User: The target is the ribosomal silencing factor RsfS from Thermotogota.

Target sequence: MDGNIREIVKILYDKEAADIVLLDVSEVSNLTSYFVIATANSDPHMEALRDGILDFLEKHNVPVIYYDKGKGYDWMVIDCGYFIVHIFSNRGREFYALEDLWLNAKRYDVEEIISL

Starting nanobody sequence: DVQLVESGGGLVQPGGSLRLSCAYSGSIDSFLPMDWYRQAPGKERELVAGILYGGGGGADSTNYADSVKGRFTISRDSAKNTVYLQMNSLKPEDTAVYYCNARLWHSGGLRRYWGQGTQVTVSS

The two are predicted to dock like this:
Amino acid sequence: MDGNIREIVKILYDKEAADIVLLDVSEVSNLTSYFVIATANSDPHMEALRDGILDFLEKHNVPVIYYDKGKGYDWMVIDCGYFIVHIFSNRGREFYALEDLWLNAKRYDVEEIISL
Amino acid sequence: DVQLVESGGGLVQPGGSLRLSCAYSGSIDSFLPMDWYRQAPGKERELVAGILYGGGGGADSTNYADSVKGRFTISRDSAKNTVYLQMNSLKPEDTAVYYCNARLWHSGGLRRYWGQGTQVTVSS
């Protein structure tokens, strides 16, 4: 398990994101290797999750290819190349159902990723 | 280069209909939701309707905000790379700038693109 992904999952957990899932898509995608997926309970919460992760990435010199700036989204992305962080609102999580589109990916829950 | 081009907005009476179009250029990948958002003055932007193309072999799906279910229909014409929003039984509260939004693989990343927006005004 990559150390950056483990720390990002811990940030999401510590900031009380819901339904945190890691998908290993490396055997089913040529474009990236991992999806880190989480749900925020409000617009301010979603922004706090995004900004907390961006701060970690900057401090640890992890390149960011693209991220959604601003607010008012049901689906925010932070794309770091070999992994992508997806932060959904409750509605966005249900609407897009991203993990259901990747049923053949290996799935990990937060307890498998970090020590609680 | 990726562009989203919206059309079909305008002024309409309550109970009327409009059809919005969003045409795009660029490569399509397994992650290509095409969404309509709207933003009324002083309000936050809200998701109105979306169509999610199958990713990783899944089927397309559509979904709607509760406030427009039964009145709005999203559809696509894949041959024309165009997504439509049919808006029926329009109400004054539907007045907003409507934005087409797409998430595409482009320039090495999973990027979000916005159209310029088209004004829909529902007024007597």

Expert: All structures and effects here are computed rather than measured, with each outcome resting on how a structure prediction model rates the interface.

User: What does D29E/G55F/G58A/G109A do?

Expert: Predicted binding is stronger, and this variant becomes the baseline. Binder Ala109 keeps the glycine's light contact with target Ile65 and Asp79 and also grazes Tyr66. Binder Glu29 now brushes target Leu31, while target Leu101 stays near binder position 55 but loses touch with 58. Such faint contacts don't reveal which substitution helps.

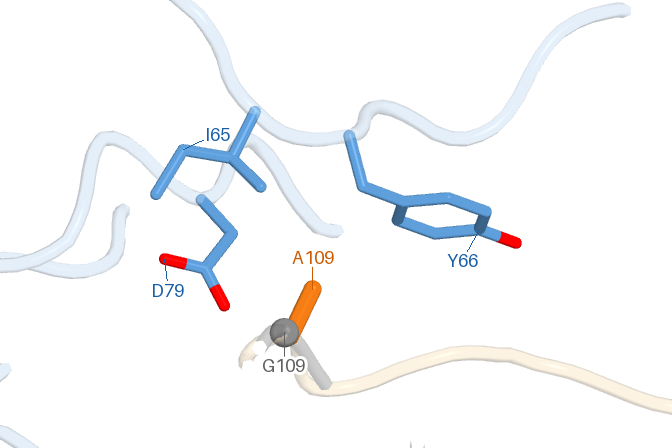
G109A, with the old residue in gray, the new in orange, and target Ile65, Tyr66 and Asp79 in blue. Here and below, any dashes link polar atoms that lie close in one sampled model; the description keeps to bonds found in a majority of the models.

User: How about S30D/F55S/G108S/A109G?

Expert: Predicted affinity decreases, so the baseline stays. Binder positions 30 and 55 lose their light contacts with target Leu31 and Leu101, respectively, and the touch on target Tyr66 passes from binder position 109 to 108. Shedding nonpolar surface may be the cost, though no substitution is isolated.

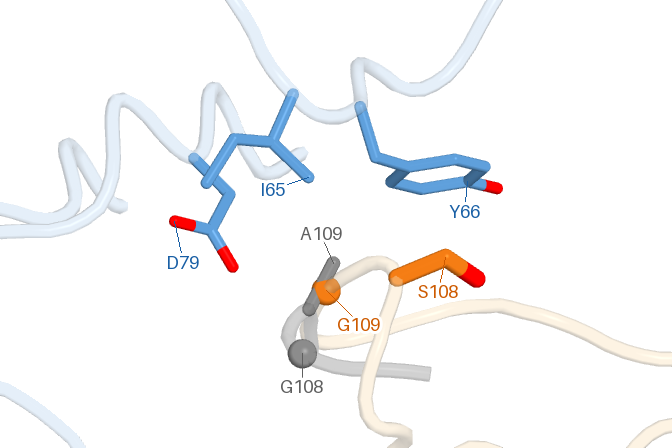
A109G and G108S beside target Ile65, Tyr66 and Asp79.

User: And P33V/R103F?

Expert: The pair is predicted to stabilize the complex and is carried forward. In CDR1, Val33 rests against target Trp75 and Tyr96, as the proline did. In CDR3, Phe103 still meets target Asp68, Trp75 and Val77, but gives up the arginine's salt bridge and hydrogen bond. Binder Leu52 also gains contact with target Trp75 and Leu98. This comparison alone can't separate the two substitutions.

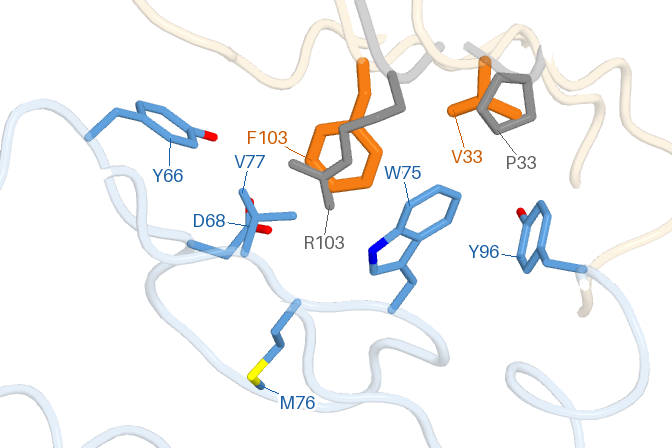
R103F and P33V with target Asp68, Trp75, Val77 and Tyr96.

User: What happens with F55W/L110P?

Expert: Predicted binding is much weaker, and both are dropped. Binder Phe55 lies against target Val28, Ser29 and Trp102, whereas the larger tryptophan finds no lasting partner. Binder Pro110 still meets target Ile84 but loses the backbone hydrogen bond to Asp79, plausibly because proline has no amide hydrogen to donate.

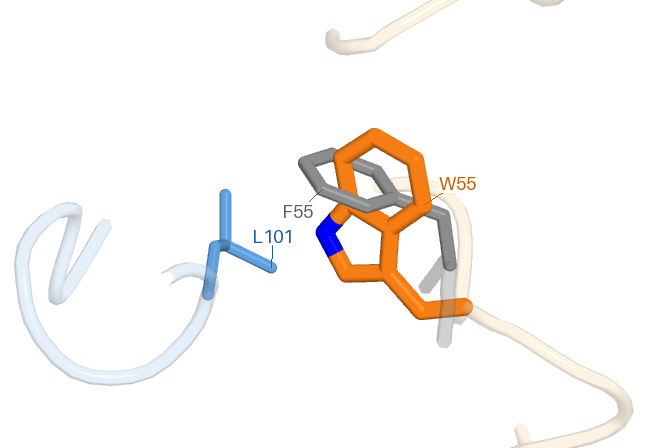
F55W near target Leu101, with the old binder laid onto the new pose.

User: What about L52I alone?

Expert: Predicted affinity decreases, so leucine stays. In CDR2, Leu52 reaches target Trp75, Tyr96, Leu98 and Leu101, while isoleucine keeps only Tyr96 and Leu101. The side chains are the same size, which suggests that branching closer to the backbone fits this hydrophobic patch less well.

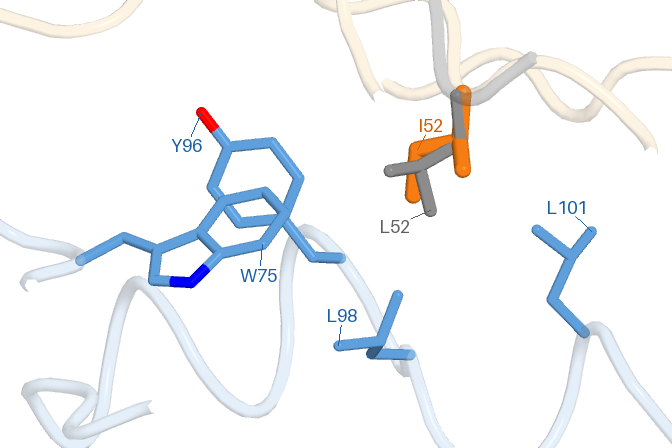
L52I among target Trp75, Tyr96, Leu98 and Leu101.

User: How does L32M/Y53L/G56Y/R112M fare?

Expert: It is predicted to destabilize the complex greatly and is set aside. Binder Met32 adds contacts with target Phe35, His86 and Leu98, and binder Tyr56 settles against target Val28, while position 53 slips off target Leu101. Binder Met112 cannot make the arginine's salt bridge to target Asp68 or its hydrogen bond to the Trp75 backbone. Those polar losses may outweigh the added packing.

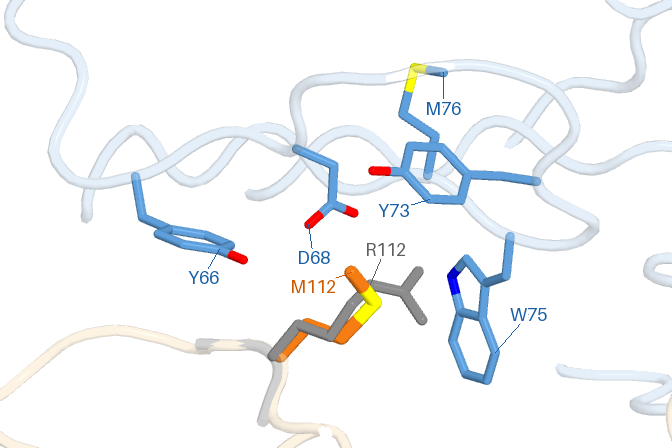
R112M with target Tyr66, Asp68, Tyr73 and Trp75.

User: What is the effect of G50W/L52I?

Expert: Predicted affinity decreases sharply, leaving the baseline unchanged. Where glycine only grazed target Phe95, binder Trp50 hydrogen bonds to its backbone and presses against Phe95, Tyr96 and Leu101. However, binder Val33 and Ile52 lose target Tyr96, and binder Asn63 loses target Phe95. The bulky ring may displace its neighbors, and L52I is already unfavorable alone.

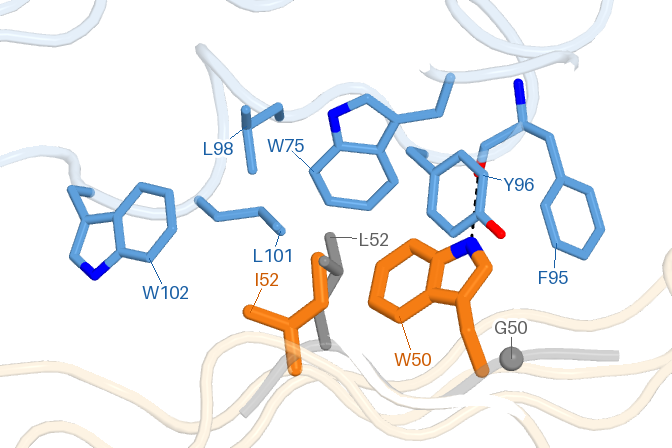
L52I and G50W with target Phe95, Tyr96, Leu101 and Trp102.

User: And L32F/G56E?

Expert: Predicted binding is weaker, so neither is kept. Binder Phe32 retains the leucine's contacts with target Trp75 and Trp102 and adds Phe35, His86 and Leu98. Binder Glu56, like the glycine, only skims target Val28, and binder Phe103 loses target Asp68. The contacts don't clearly explain the decline.

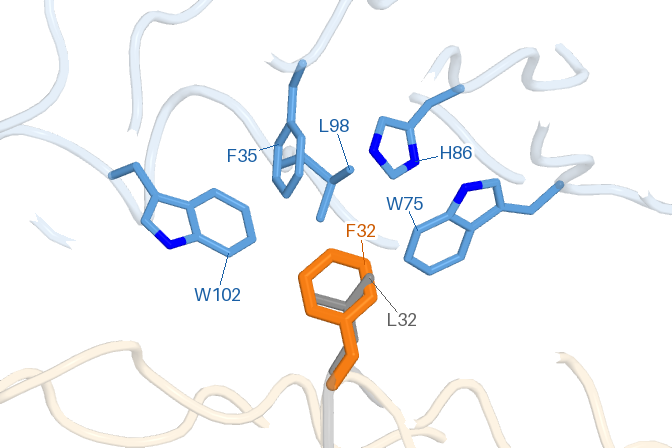
L32F among target Phe35, Trp75, His86, Leu98 and Trp102.

User: What does L52A/F55T/G56D/R112V give?

Expert: Far weaker predicted binding, and the baseline stands. The nanobody shifts on the target, and none of the new residues holds a stable contact. Smaller side chains at binder positions 52 and 55 remove hydrophobic packing, while Val112 loses the arginine's bonds to target Tyr66, Asp68 and Trp75. This probably loosens CDR2 and CDR3 together.

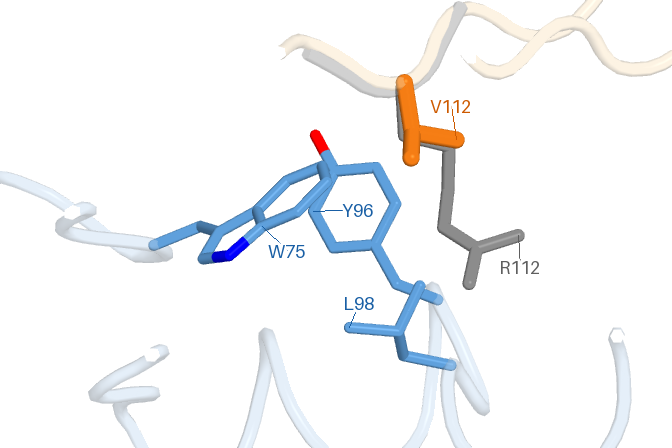
R112V with target Trp75, Tyr96 and Leu98, the old binder overlaid on the new pose.

User: What about the reversal F103R?

Expert: Predicted affinity increases, making this the baseline. Binder Arg103 regains its salt bridge with target Asp68 and hydrogen bond to the Trp75 backbone, while still lying against Trp75 and Val77. Arginine seems to suit this site by pairing a nonpolar stem with a charged tip. Framework Tyr37 also engages target Tyr73, although binder Leu52 loses target Trp75 and Leu98. Only P33V now separates this design from the first variant, so the valine earns credit for the gain between them.

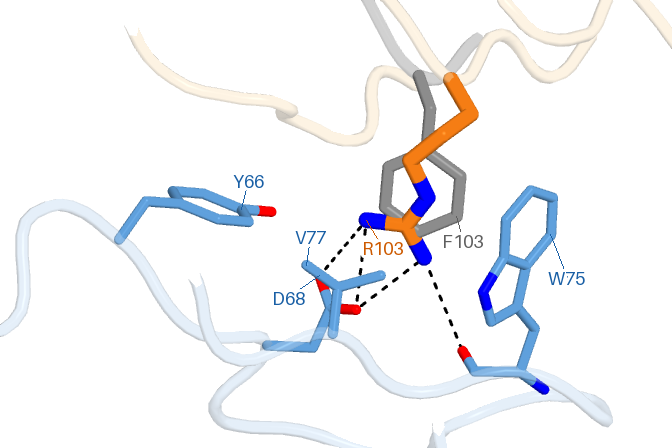
F103R beside target Tyr66, Asp68, Trp75 and Val77.

User: How does R103V/W105L compare?

Expert: It is predicted to destabilize the complex substantially and is discarded. Binder Val103, short and uncharged, keeps none of the arginine's interactions. Binder Leu105 reaches target Leu31 but, unlike tryptophan, not Ile84. Both side chains may be too short for their sites.

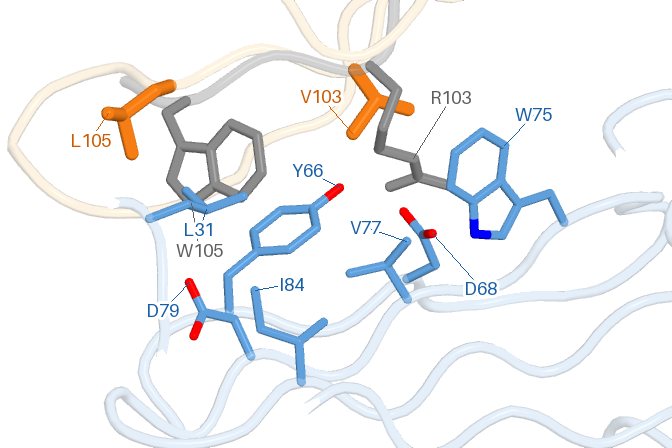
R103V and W105L with target Leu31, Asp68, Trp75, Val77 and Ile84.

User: And V33K/L52K/F55G/A109I?

Expert: Predicted binding is much weaker, so the baseline holds. Binder Lys33 stays against target Trp75 and Tyr96, and binder Lys52 trades target Leu101 for hydrogen bonds to the Phe95 and Tyr96 backbones. Binder Gly55 loses target Trp102, while binder Ile109 adds target Tyr66. Placing charges on a hydrophobic patch while removing a ring is a likely cost.

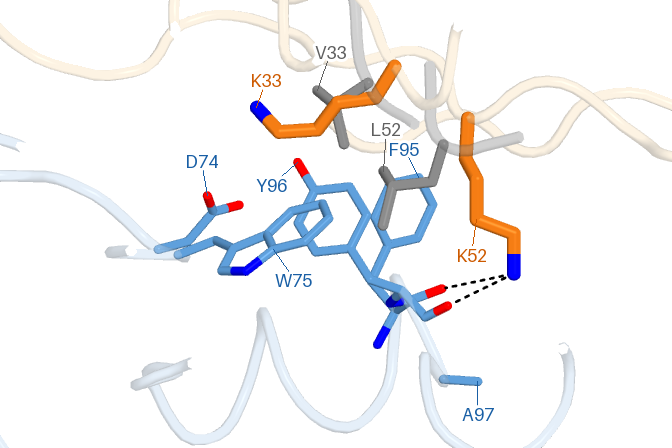
L52K and V33K near target Trp75, Phe95 and Tyr96, the old binder overlaid on the new pose.

User: What comes of S30M/L110W?

Expert: A large decrease in predicted affinity, and neither is retained. Both new side chains lean on target Leu31, and binder Trp110 preserves the leucine's interactions with target Asp79 and Ile84. Elsewhere, binder Leu32 loses target Leu98, and framework Tyr37 loses target Tyr73. Extra bulk may disturb the wider fit.

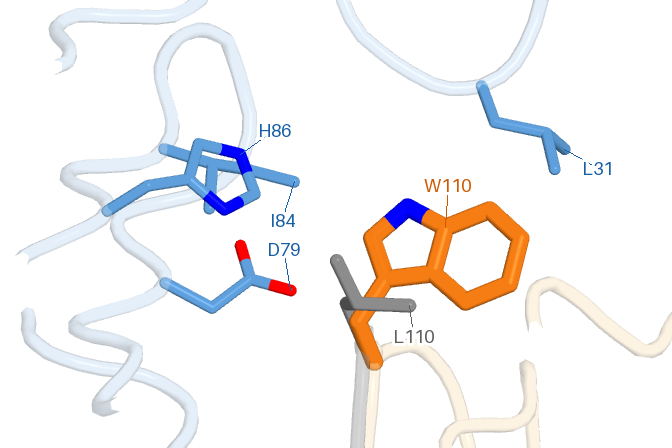
L110W with target Leu31, Asp79, Ile84 and His86.

User: What about L32D/V33T/R103K/W105Y?

Expert: Predicted binding is far weaker, and the variant is dropped. The model can't place this nanobody reliably, so its contacts are unknown. In the baseline, binder Leu32 and Val33 together cover target Trp75, Tyr96 and Leu98, a surface that polar replacements might suit poorly.

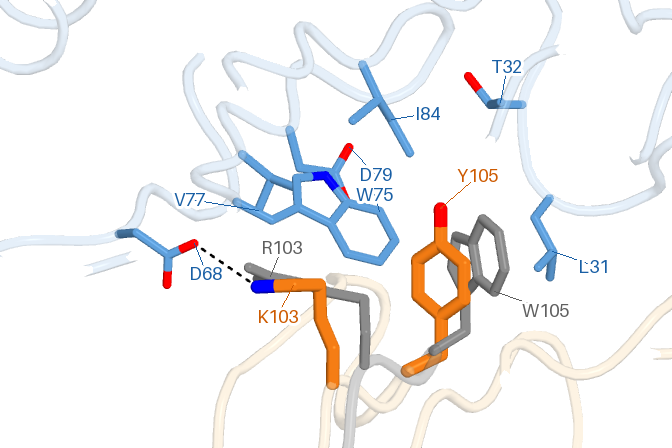
R103K and W105Y with target Leu31, Asp68, Trp75 and Ile84.

User: How does L52P/R111P do?

Expert: The prolines are predicted to destabilize the complex greatly and aren't adopted. Binder position 52 lets go of target Tyr96 and Leu101, and binder Pro111 only brushes target Tyr66, where arginine rested. Lost reach and a constrained backbone could both contribute.

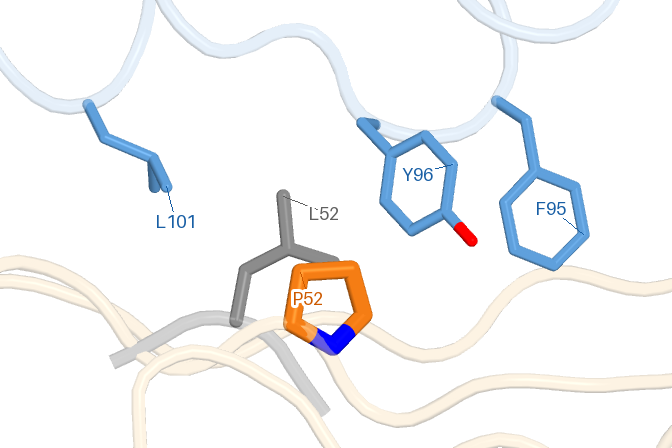
L52P near target Phe95, Tyr96 and Leu101.

User: And E29D/V33P/A58G/A109G?

Expert: Predicted affinity decreases steeply, so these reversions aren't kept. Binder positions 29 and 58 remain off the target, and Gly109 has a looser touch on target Ile65. Binder Pro33 meets the same residues as valine, but its neighbor Leu32 loses target Trp75 and Leu98. Valine may therefore help by positioning CDR1.

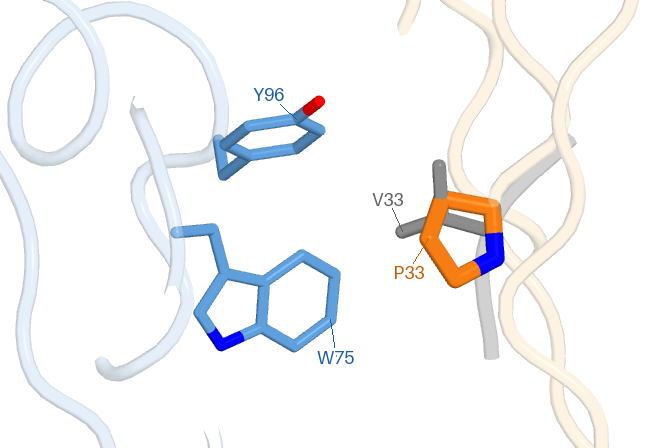
V33P against target Trp75 and Tyr96.

User: What does S30P/V33M/Y53S/N101F do?

Expert: Predicted binding is much weaker, and the baseline remains. Binder Pro30 sits more firmly on target Leu31, binder Met33 keeps target Trp75 and Tyr96, and the substitutions at 53 and 101 leave only glancing contacts. Framework Tyr37 and Arg45 both lose target Tyr73, which may matter, but the local contacts explain little.

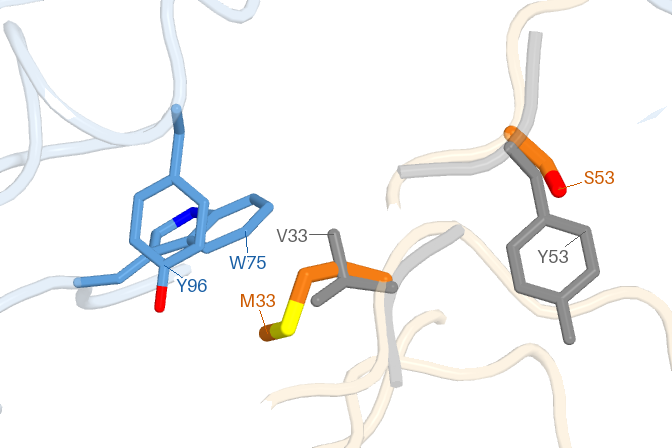
V33M and Y53S with target Trp75 and Tyr96.

User: Which design is best overall, and what does this target want?

Expert: The best carries D29E/P33V/G55F/G58A/G109A, with a confidently modelled interface and much stronger predicted binding than the start.

Final sequence: DVQLVESGGGLVQPGGSLRLSCAYSGSIESFLVMDWYRQAPGKERELVAGILYGFGGAADSTNYADSVKGRFTISRDSAKNTVYLQMNSLKPEDTAVYYCNARLWHSGALRRYWGQGTQVTVSS

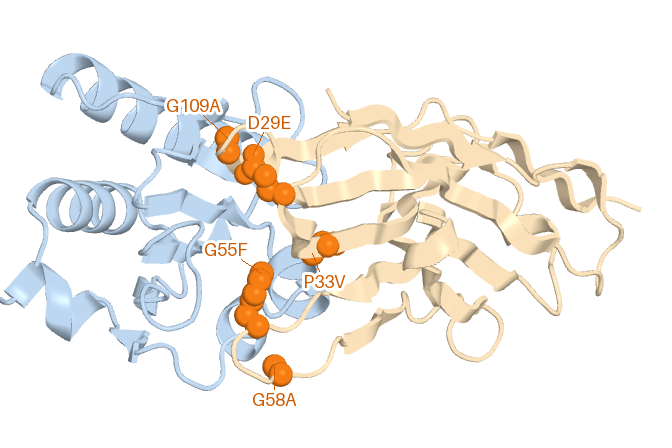
The whole final complex, with the target pale blue, the binder pale orange and side chains that differ from the start as orange spheres.

The predictions favor medium-sized nonpolar side chains over target Trp75, Tyr96, Leu98 and Leu101: binder Leu32, Val33 and Leu52, with Phe55 against target Trp102. In CDR3, they favor Arg103 paired with target Asp68, Trp105 and Leu110 on target Ile84, Ala109 on target Ile65, and Arg112 hydrogen bonding to the target backbone. Framework residues complete the interface around target Tyr73, Phe95 and Tyr96. The evidence is cleanest for binder Val33, Leu52 and Arg103, since the rest comes from contacts or combined substitutions.

The predictions disfavor variants that put charge on the hydrophobic patch, proline at binder positions 52, 110 or 111, or extra bulk at 32, 50 or 110. Added contacts at one position often come with losses elsewhere, so the predictions favor preserving the fit of the whole interface.